Substitutions in a minibinder against a Halorubraceae response regulator

The target is a response regulator from Halorubraceae, possibly a single domain of it: MRDQNESIKILHVDDEPGFADMAATFIEREDVRFNLKTVTSPDEGLQHIKTEPVDCIVSEHDMPEQTGIEFLESVRDEYTSLPFILYTGKGSETIAS

The starting 69-residue minibinder: SDKIYRVKLPNGTSAIIKVDDDGTVFVFPKSGDEEESEKVIILIILVYALYVLFDDDDYKFLLFEFLLQ

The predicted pose of the binder on its target:
């Protein structure tokens, strides 16, 4: 049972620390349940979810060395239903079906 | 089956939220947005996506949209 004060642990993966700080401030302000932890790479993200509880991943697609889609694939290998939000500035055709 | 939400923002910008059955959500604004506006728009749409995932009540989704007008 989840009450109104139970936090939602969000792992935010984005290689730009300035945006990460802005996102934490903005999202946590909108709902007190939202609690963001930011890492700057998919490898850090994968390490984090193995050791800490995570209710949702929010990840940028356009990252160096490993894309958000590749990160999603790595997560789905072990966490088949963990909520995962992928965002990008590119056109919808690239990510959709 | 996929669910698709089309979001209109107060500045006339639109975005698409696609929710798959496995808990994957894709968030993208339409092309043509200014680069700085795009960051704030992404944050707004990320809040919408979080409400879609964790709040089955459409009230918060509609209220957030209304307040942004």
């Amino acid at each position: 049972m989840r009450d109104q004060n139970e936090s939602i642990k969000i792992l935010h993966v984005d290689d730009e620390p300035g945006f990460a700080d802005m996102a934490a401030t903005f999202i946590e302000r909108e709902d007190v349940r939202f609690n963001l932890k930011t890492v700057t790479s998919p490898d850090e993200g994968l390490q984090h979810i193995k050791t800490e509880p995570v209710d949702c991943i929010v990840s940028e697609h356009d990252m160096p060395e490993q894309t958000g889609i590749e990160f999603l694939e790595s997560v789905r290998d072990e966490y088949t239903s963990l909520p995962f939000i992928l965002y990008t500035g590119k056109g919808s055709e690239t990510i959709a079906s | 089956s996929d669910k698709i939400y089309r979001v209109k923002l107060p500045n006339g910008t639109s975005a698409i939220i696609k929710v798959d059955d496995d808990g994957t959500v894709f968030v993208f604004p339409k092309s043509g947005d200014e680069e700085e506006s795009e960051k704030v728009i992404i944050l707004i749409i990320l809040v919408y996506a979080l409400y879609v995932l964790f709040d089955d009540d459409d009230y918060k989704f509609l209220l957030f949209e209304f307040l942004l007008q």

All structures and outcomes here came from model predictions, not from experiments.

Round 1. L50W replaced a leucine in the binder's first helix that rested against target Ile10, Phe34 and Ile85. The substitution was predicted to impair binding severely, and the starting design remained the parent. The variant could not be placed on the target with confidence, perhaps because tryptophan was too bulky for this hydrophobic pocket.

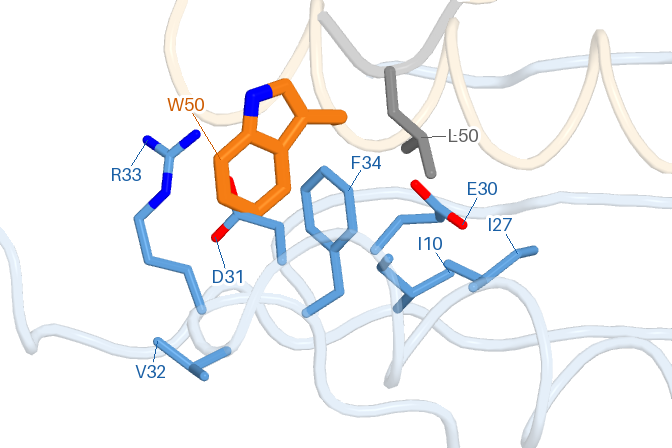
L50W overlaid on the parent's pose near target Ile10, Glu30 and Phe34, with the old side chain gray, the new one orange and target residues blue. Here and below, any dashes link polar atoms that lie close in one sampled model; only those that persist from model to model count as bonds in the text.

Round 2. V27I and P29L both altered the binder's third strand, where Val27 touched target Tyr87 and hydrogen-bonded to the Leu86 backbone, and Pro29 grazed Thr88. The pair was predicted to improve binding and became the parent. Binder Ile27 kept the valine's contacts and added target Ile85, and both new residues made backbone hydrogen bonds with Thr88. Removing proline, which has no backbone NH, may have extended the strand pairing, though neither substitution was tested alone.

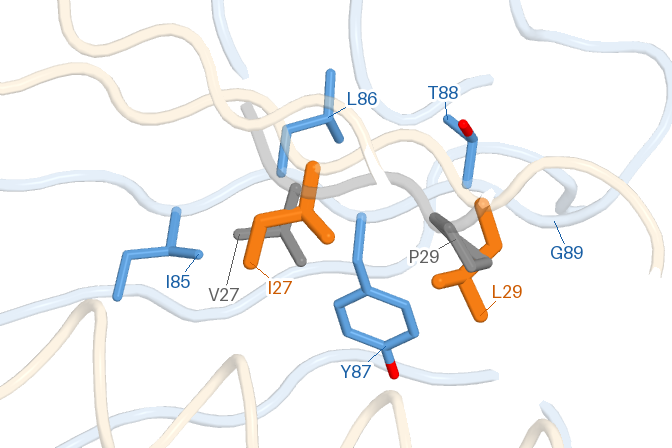
V27I and P29L beside target Ile85, Leu86, Tyr87 and Thr88.

Round 3. S31T changed a binder loop serine that brushed target Lys90, and F54V shrank a first-helix residue lying against target Ile8, Asp55, Cys56 and Pro83. Predicted binding was essentially unchanged, so the parent stayed. Binder Thr31 made no lasting contact and Val54 kept only Ile8. The binder's Leu50 and Leu53 picked up target Cys56 and Pro83, respectively, possibly compensating.

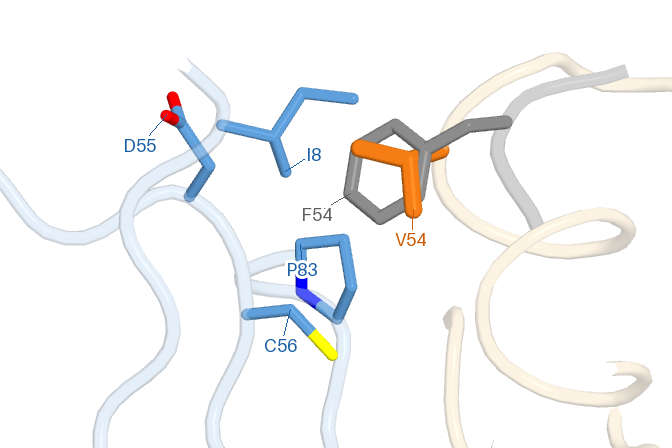
F54V with target Ile8, Asp55, Cys56 and Pro83.

Round 4. A49G removed a first-helix methyl group that touched target Ile85, while F54V again replaced the ring beside target Ile8, Asp55, Cys56 and Pro83. Together they were predicted to impair binding greatly and were discarded. Binder Gly49 only skimmed Ile85, as Val54 did Ile8. Since F54V had been tolerated in round 3, the helix-weakening glycine was the likelier cause, alone or combined with the lost ring.

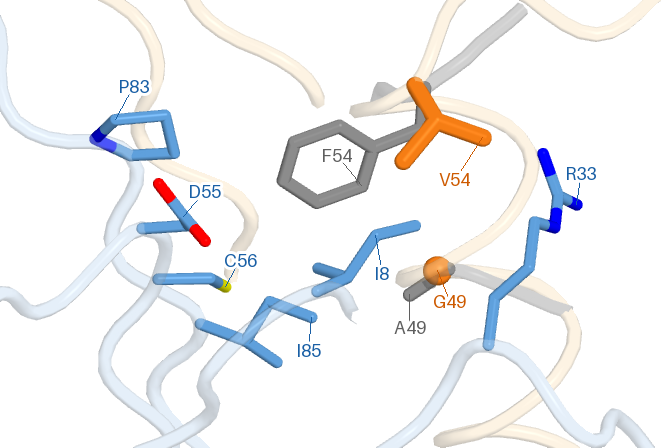
A49G and F54V near target Ile8, Cys56, Pro83 and Ile85.

Round 5. G23I and I27Y fell in the binder's third strand. Gly23 had paired with the backbone of target Phe84, while Ile27 had paired with Leu86 and Thr88 and touched Ile85 and Tyr87. The variant was predicted to impair binding sharply and was dropped. Binder Ile23 met target Leu72 and Phe84, and Tyr27 met Thr88 and Ala96, but both positions lost their backbone bonds. Binder Thr24 now paired with Phe84 and Leu86, suggesting that one or both larger side chains had pushed the strand out of register.

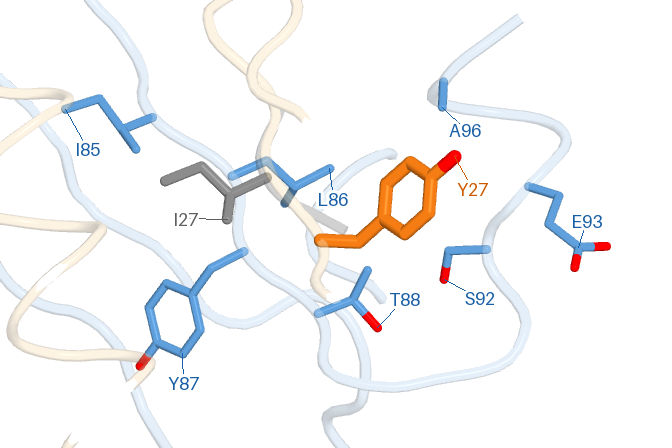
I27Y among target Ile85, Tyr87, Thr88 and Ala96.

Round 6. K39E reversed the charge of a first-helix lysine touching target Phe19, and L63F changed a second-helix leucine with no lasting target contact. Predicted binding hardly moved, and the parent was kept. Binder Glu39 touched target Phe19 and Met22, while Phe63 just reached Glu30. A positive charge at binder position 39 seemed dispensable.

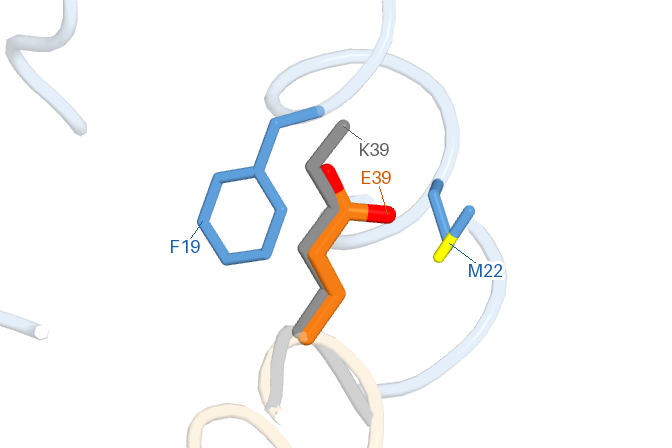
K39E next to target Phe19 and Met22.

Round 7. G32P replaced a binder loop glycine that grazed target Lys90, and K39A shortened the lysine lying on target Phe19. The pair was predicted to leave binding about the same and was not retained. Binder Pro32 had no persistent contact, whereas Ala39 touched Phe19 and Met22, so a long side chain there appeared unnecessary too.

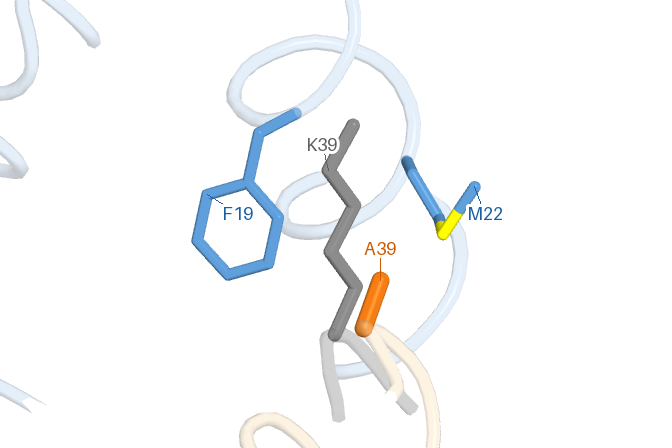
K39A beside target Phe19 and Met22.

Round 8. K39R exchanged the same binder lysine, against target Phe19, for another positive residue. No real change in binding was predicted, and the parent stood. The arginine simply kept the Phe19 contact, consistent with a permissive position.

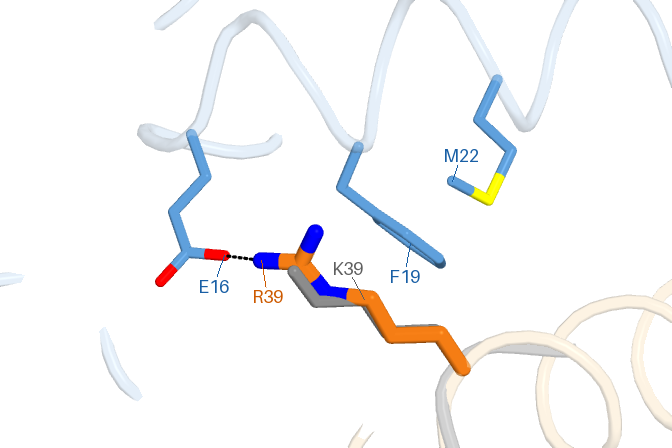
K39R near target Glu16, Phe19 and Met22.

Round 9. F54A removed the binder ring that covered target Ile8, Asp55, Cys56 and Pro83. This was predicted to impair binding and was set aside. Ala54 no longer held any target contact, although binder Leu53 gained Pro83. Alanine probably left too much of this patch uncovered, where valine had still reached Ile8.

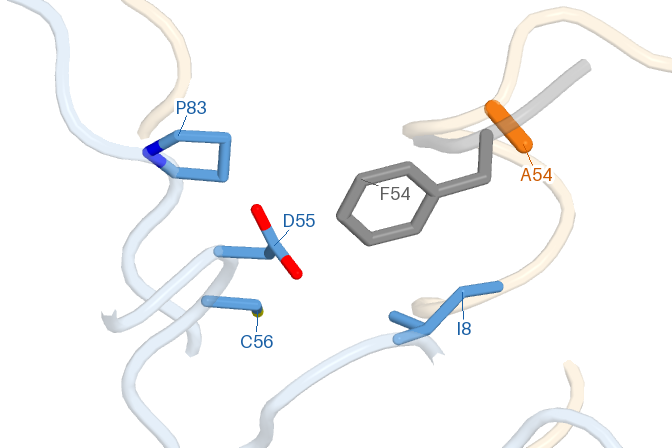
F54A with target Ile8, Asp55, Cys56 and Pro83.

Round 10. L29Y replaced the binder strand residue paired with the backbone of target Thr88, and F54Q replaced the ring on target Ile8, Asp55, Cys56 and Pro83. Predicted binding came out level with the parent, which stayed. Binder Tyr29 kept the backbone bond and lay against target Tyr87, Thr88 and Gly89, while Gln54 hydrogen-bonded to Arg33. These gains may have offset the missing ring.

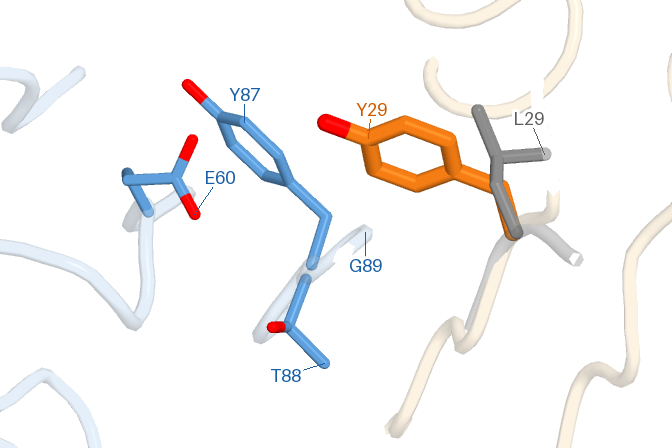
L29Y alongside target Tyr87, Thr88 and Gly89.

Round 11. F26D put a charge in the binder's third strand, where Phe26 had nestled against target Leu72 and Leu86. It was predicted to impair binding heavily and was rejected. Asp26 made only glancing contact with Leu86, and binder Ala49 lost target Ile85. A short carboxylate likely could neither fill this greasy site nor stay well hydrated in it.

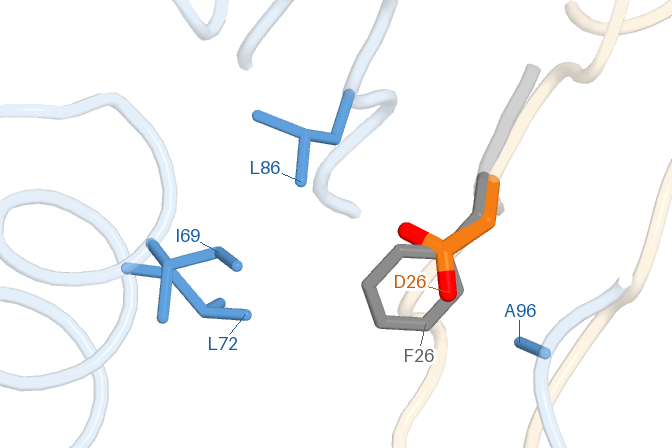
F26D among target Ile69, Leu72, Leu86 and Ala96.

Round 12. G23V and K30H changed the binder's third strand, where Gly23 paired with the backbone of target Phe84 and Lys30 had no regular target partner. Binding was predicted to stay much the same, so neither was kept. Binder Val23 preserved the pairing, touched target Ser81 and made a backbone hydrogen bond to Arg76. Binder His30 stayed unengaged, and Leu29 lost its bond to target Thr88. Position 23 apparently could accept a branched side chain, which pointed toward I27Y in round 5 without isolating it.

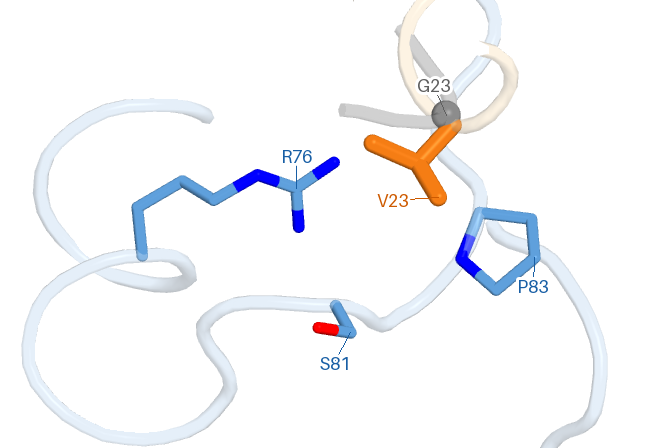
G23V near target Arg76, Ser81 and Pro83.

Round 13. L53F enlarged a residue in the binder's first helix that touched target Ile85. The predicted effect on binding was negligible, and the parent remained. Phe53 reached both Pro83 and Ile85, while binder Val47 lost target Ile27. There seemed to be room for a ring here, but little to gain from it.

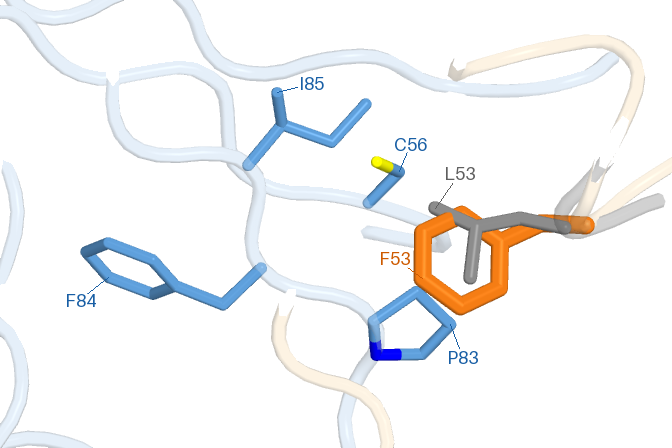
L53F against target Pro83 and Ile85.

Round 14. Y51R replaced a tyrosine in the binder's first helix that hydrogen-bonded to target Asp31 and leaned on both Asp31 and Phe34. Predicted binding neither rose nor fell appreciably, leaving the parent in place. Arg51 formed a salt bridge with Asp31 and a hydrogen bond to the backbone of target Glu30, plausibly an even trade for the aromatic packing.

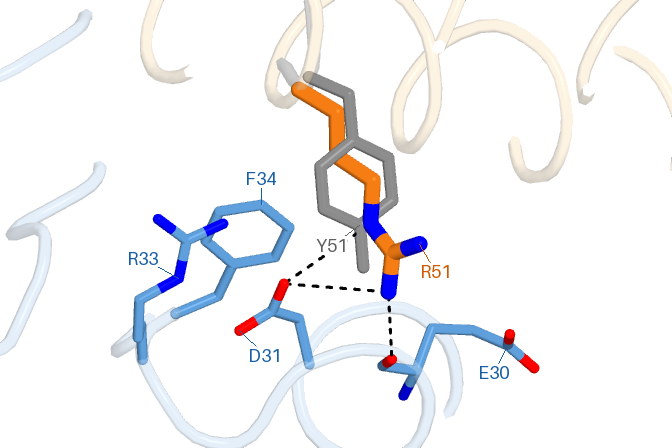
Y51R beside target Glu30, Asp31, Arg33 and Phe34.

Round 15. I42L swapped a first-helix isoleucine of the binder, in contact with target Phe19 and Tyr87, for its isomer. This was predicted to improve binding greatly, and the variant became the parent. Leu42 touched the same residues, while binder Thr24 lost target Leu72 and binder Phe28 lost Thr88, so the contacts did not explain the gain. Leucine may have fitted the aromatic rings more comfortably, and it generally suits helices better.

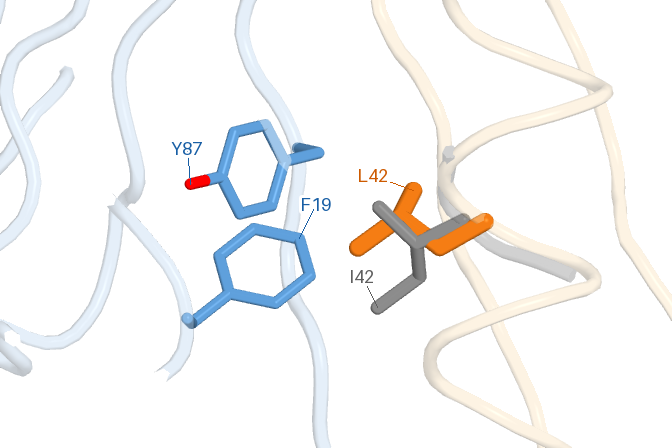
I42L with target Phe19 and Tyr87.

Round 16. K39R and I44P changed the binder's first helix, where Lys39 touched target Phe19 and Ile44 touched target Phe26. The combination was predicted to impair binding and was not carried forward. Both contacts survived, and binder Arg39 even added salt bridges to target Asp14, Glu16 and Glu60. Because K39R had been neutral on the previous parent, strain from a proline within the helix was the likelier explanation.

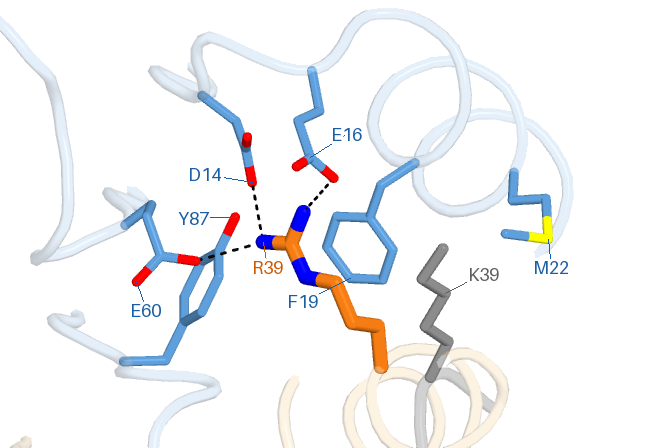
K39R near target Asp14, Glu16, Phe19 and Glu60.

Round 17. F26D was applied to the parent carrying I42L, in which binder Phe26 still lay against target Leu72 and Leu86. Once more it was predicted to impair binding severely and was discarded. Asp26 touched only target Ile95, supporting the inference that the leucines needed a hydrophobic partner.

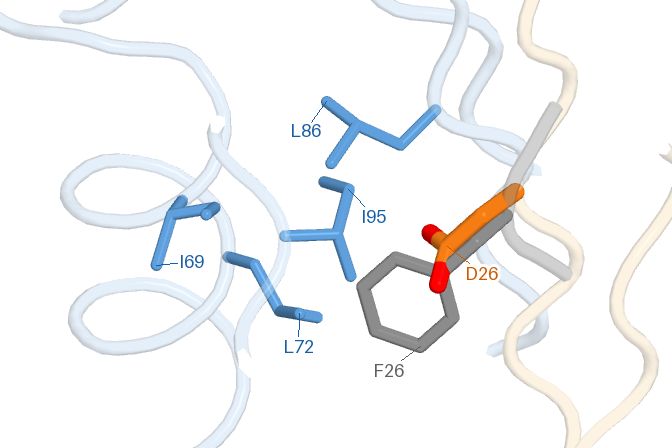
F26D among target Ile69, Leu72, Leu86 and Ile95.

The best design came from round 15 and carried V27I, P29L and I42L. It had a confidently modelled interface and was predicted to bind far better than the start: SDKIYRVKLPNGTSAIIKVDDDGTVFIFLKSGDEEESEKVILLIILVYALYVLFDDDDYKFLLFEFLLQ

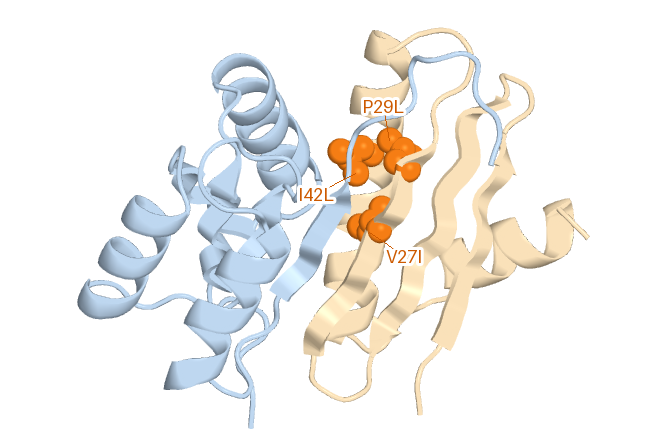
The final complex, with the target pale blue, the binder pale orange and side chains that differ from the start as orange spheres.

Overall, the predictions favored a binder strand paired with the target's Phe84 to Thr88 strand, next to a hydrophobic helix. On the binder strand, that meant backbone bonds from positions 23, 25, 27 and 29, a large hydrophobic residue at 26 against target Leu72 and Leu86, and isoleucine at 27 together with a non-proline residue at 29.

On the binder helix, they favored leucine at 42 against target Phe19 and Tyr87, and leucine over tryptophan at 50. Binder Leu43, Leu46 and Val47 completed the hydrophobic face but were never varied. Position 54 did best with more than a methyl group, 51 accepted tyrosine or arginine, 53 accepted leucine or phenylalanine, and 39 tolerated either charge or none. The clearest things to avoid were aspartate at 26, tryptophan at 50 and alanine at 54. Tyrosine at 27, proline at 44 and glycine at 49 were also disfavored, though each was seen only alongside another substitution.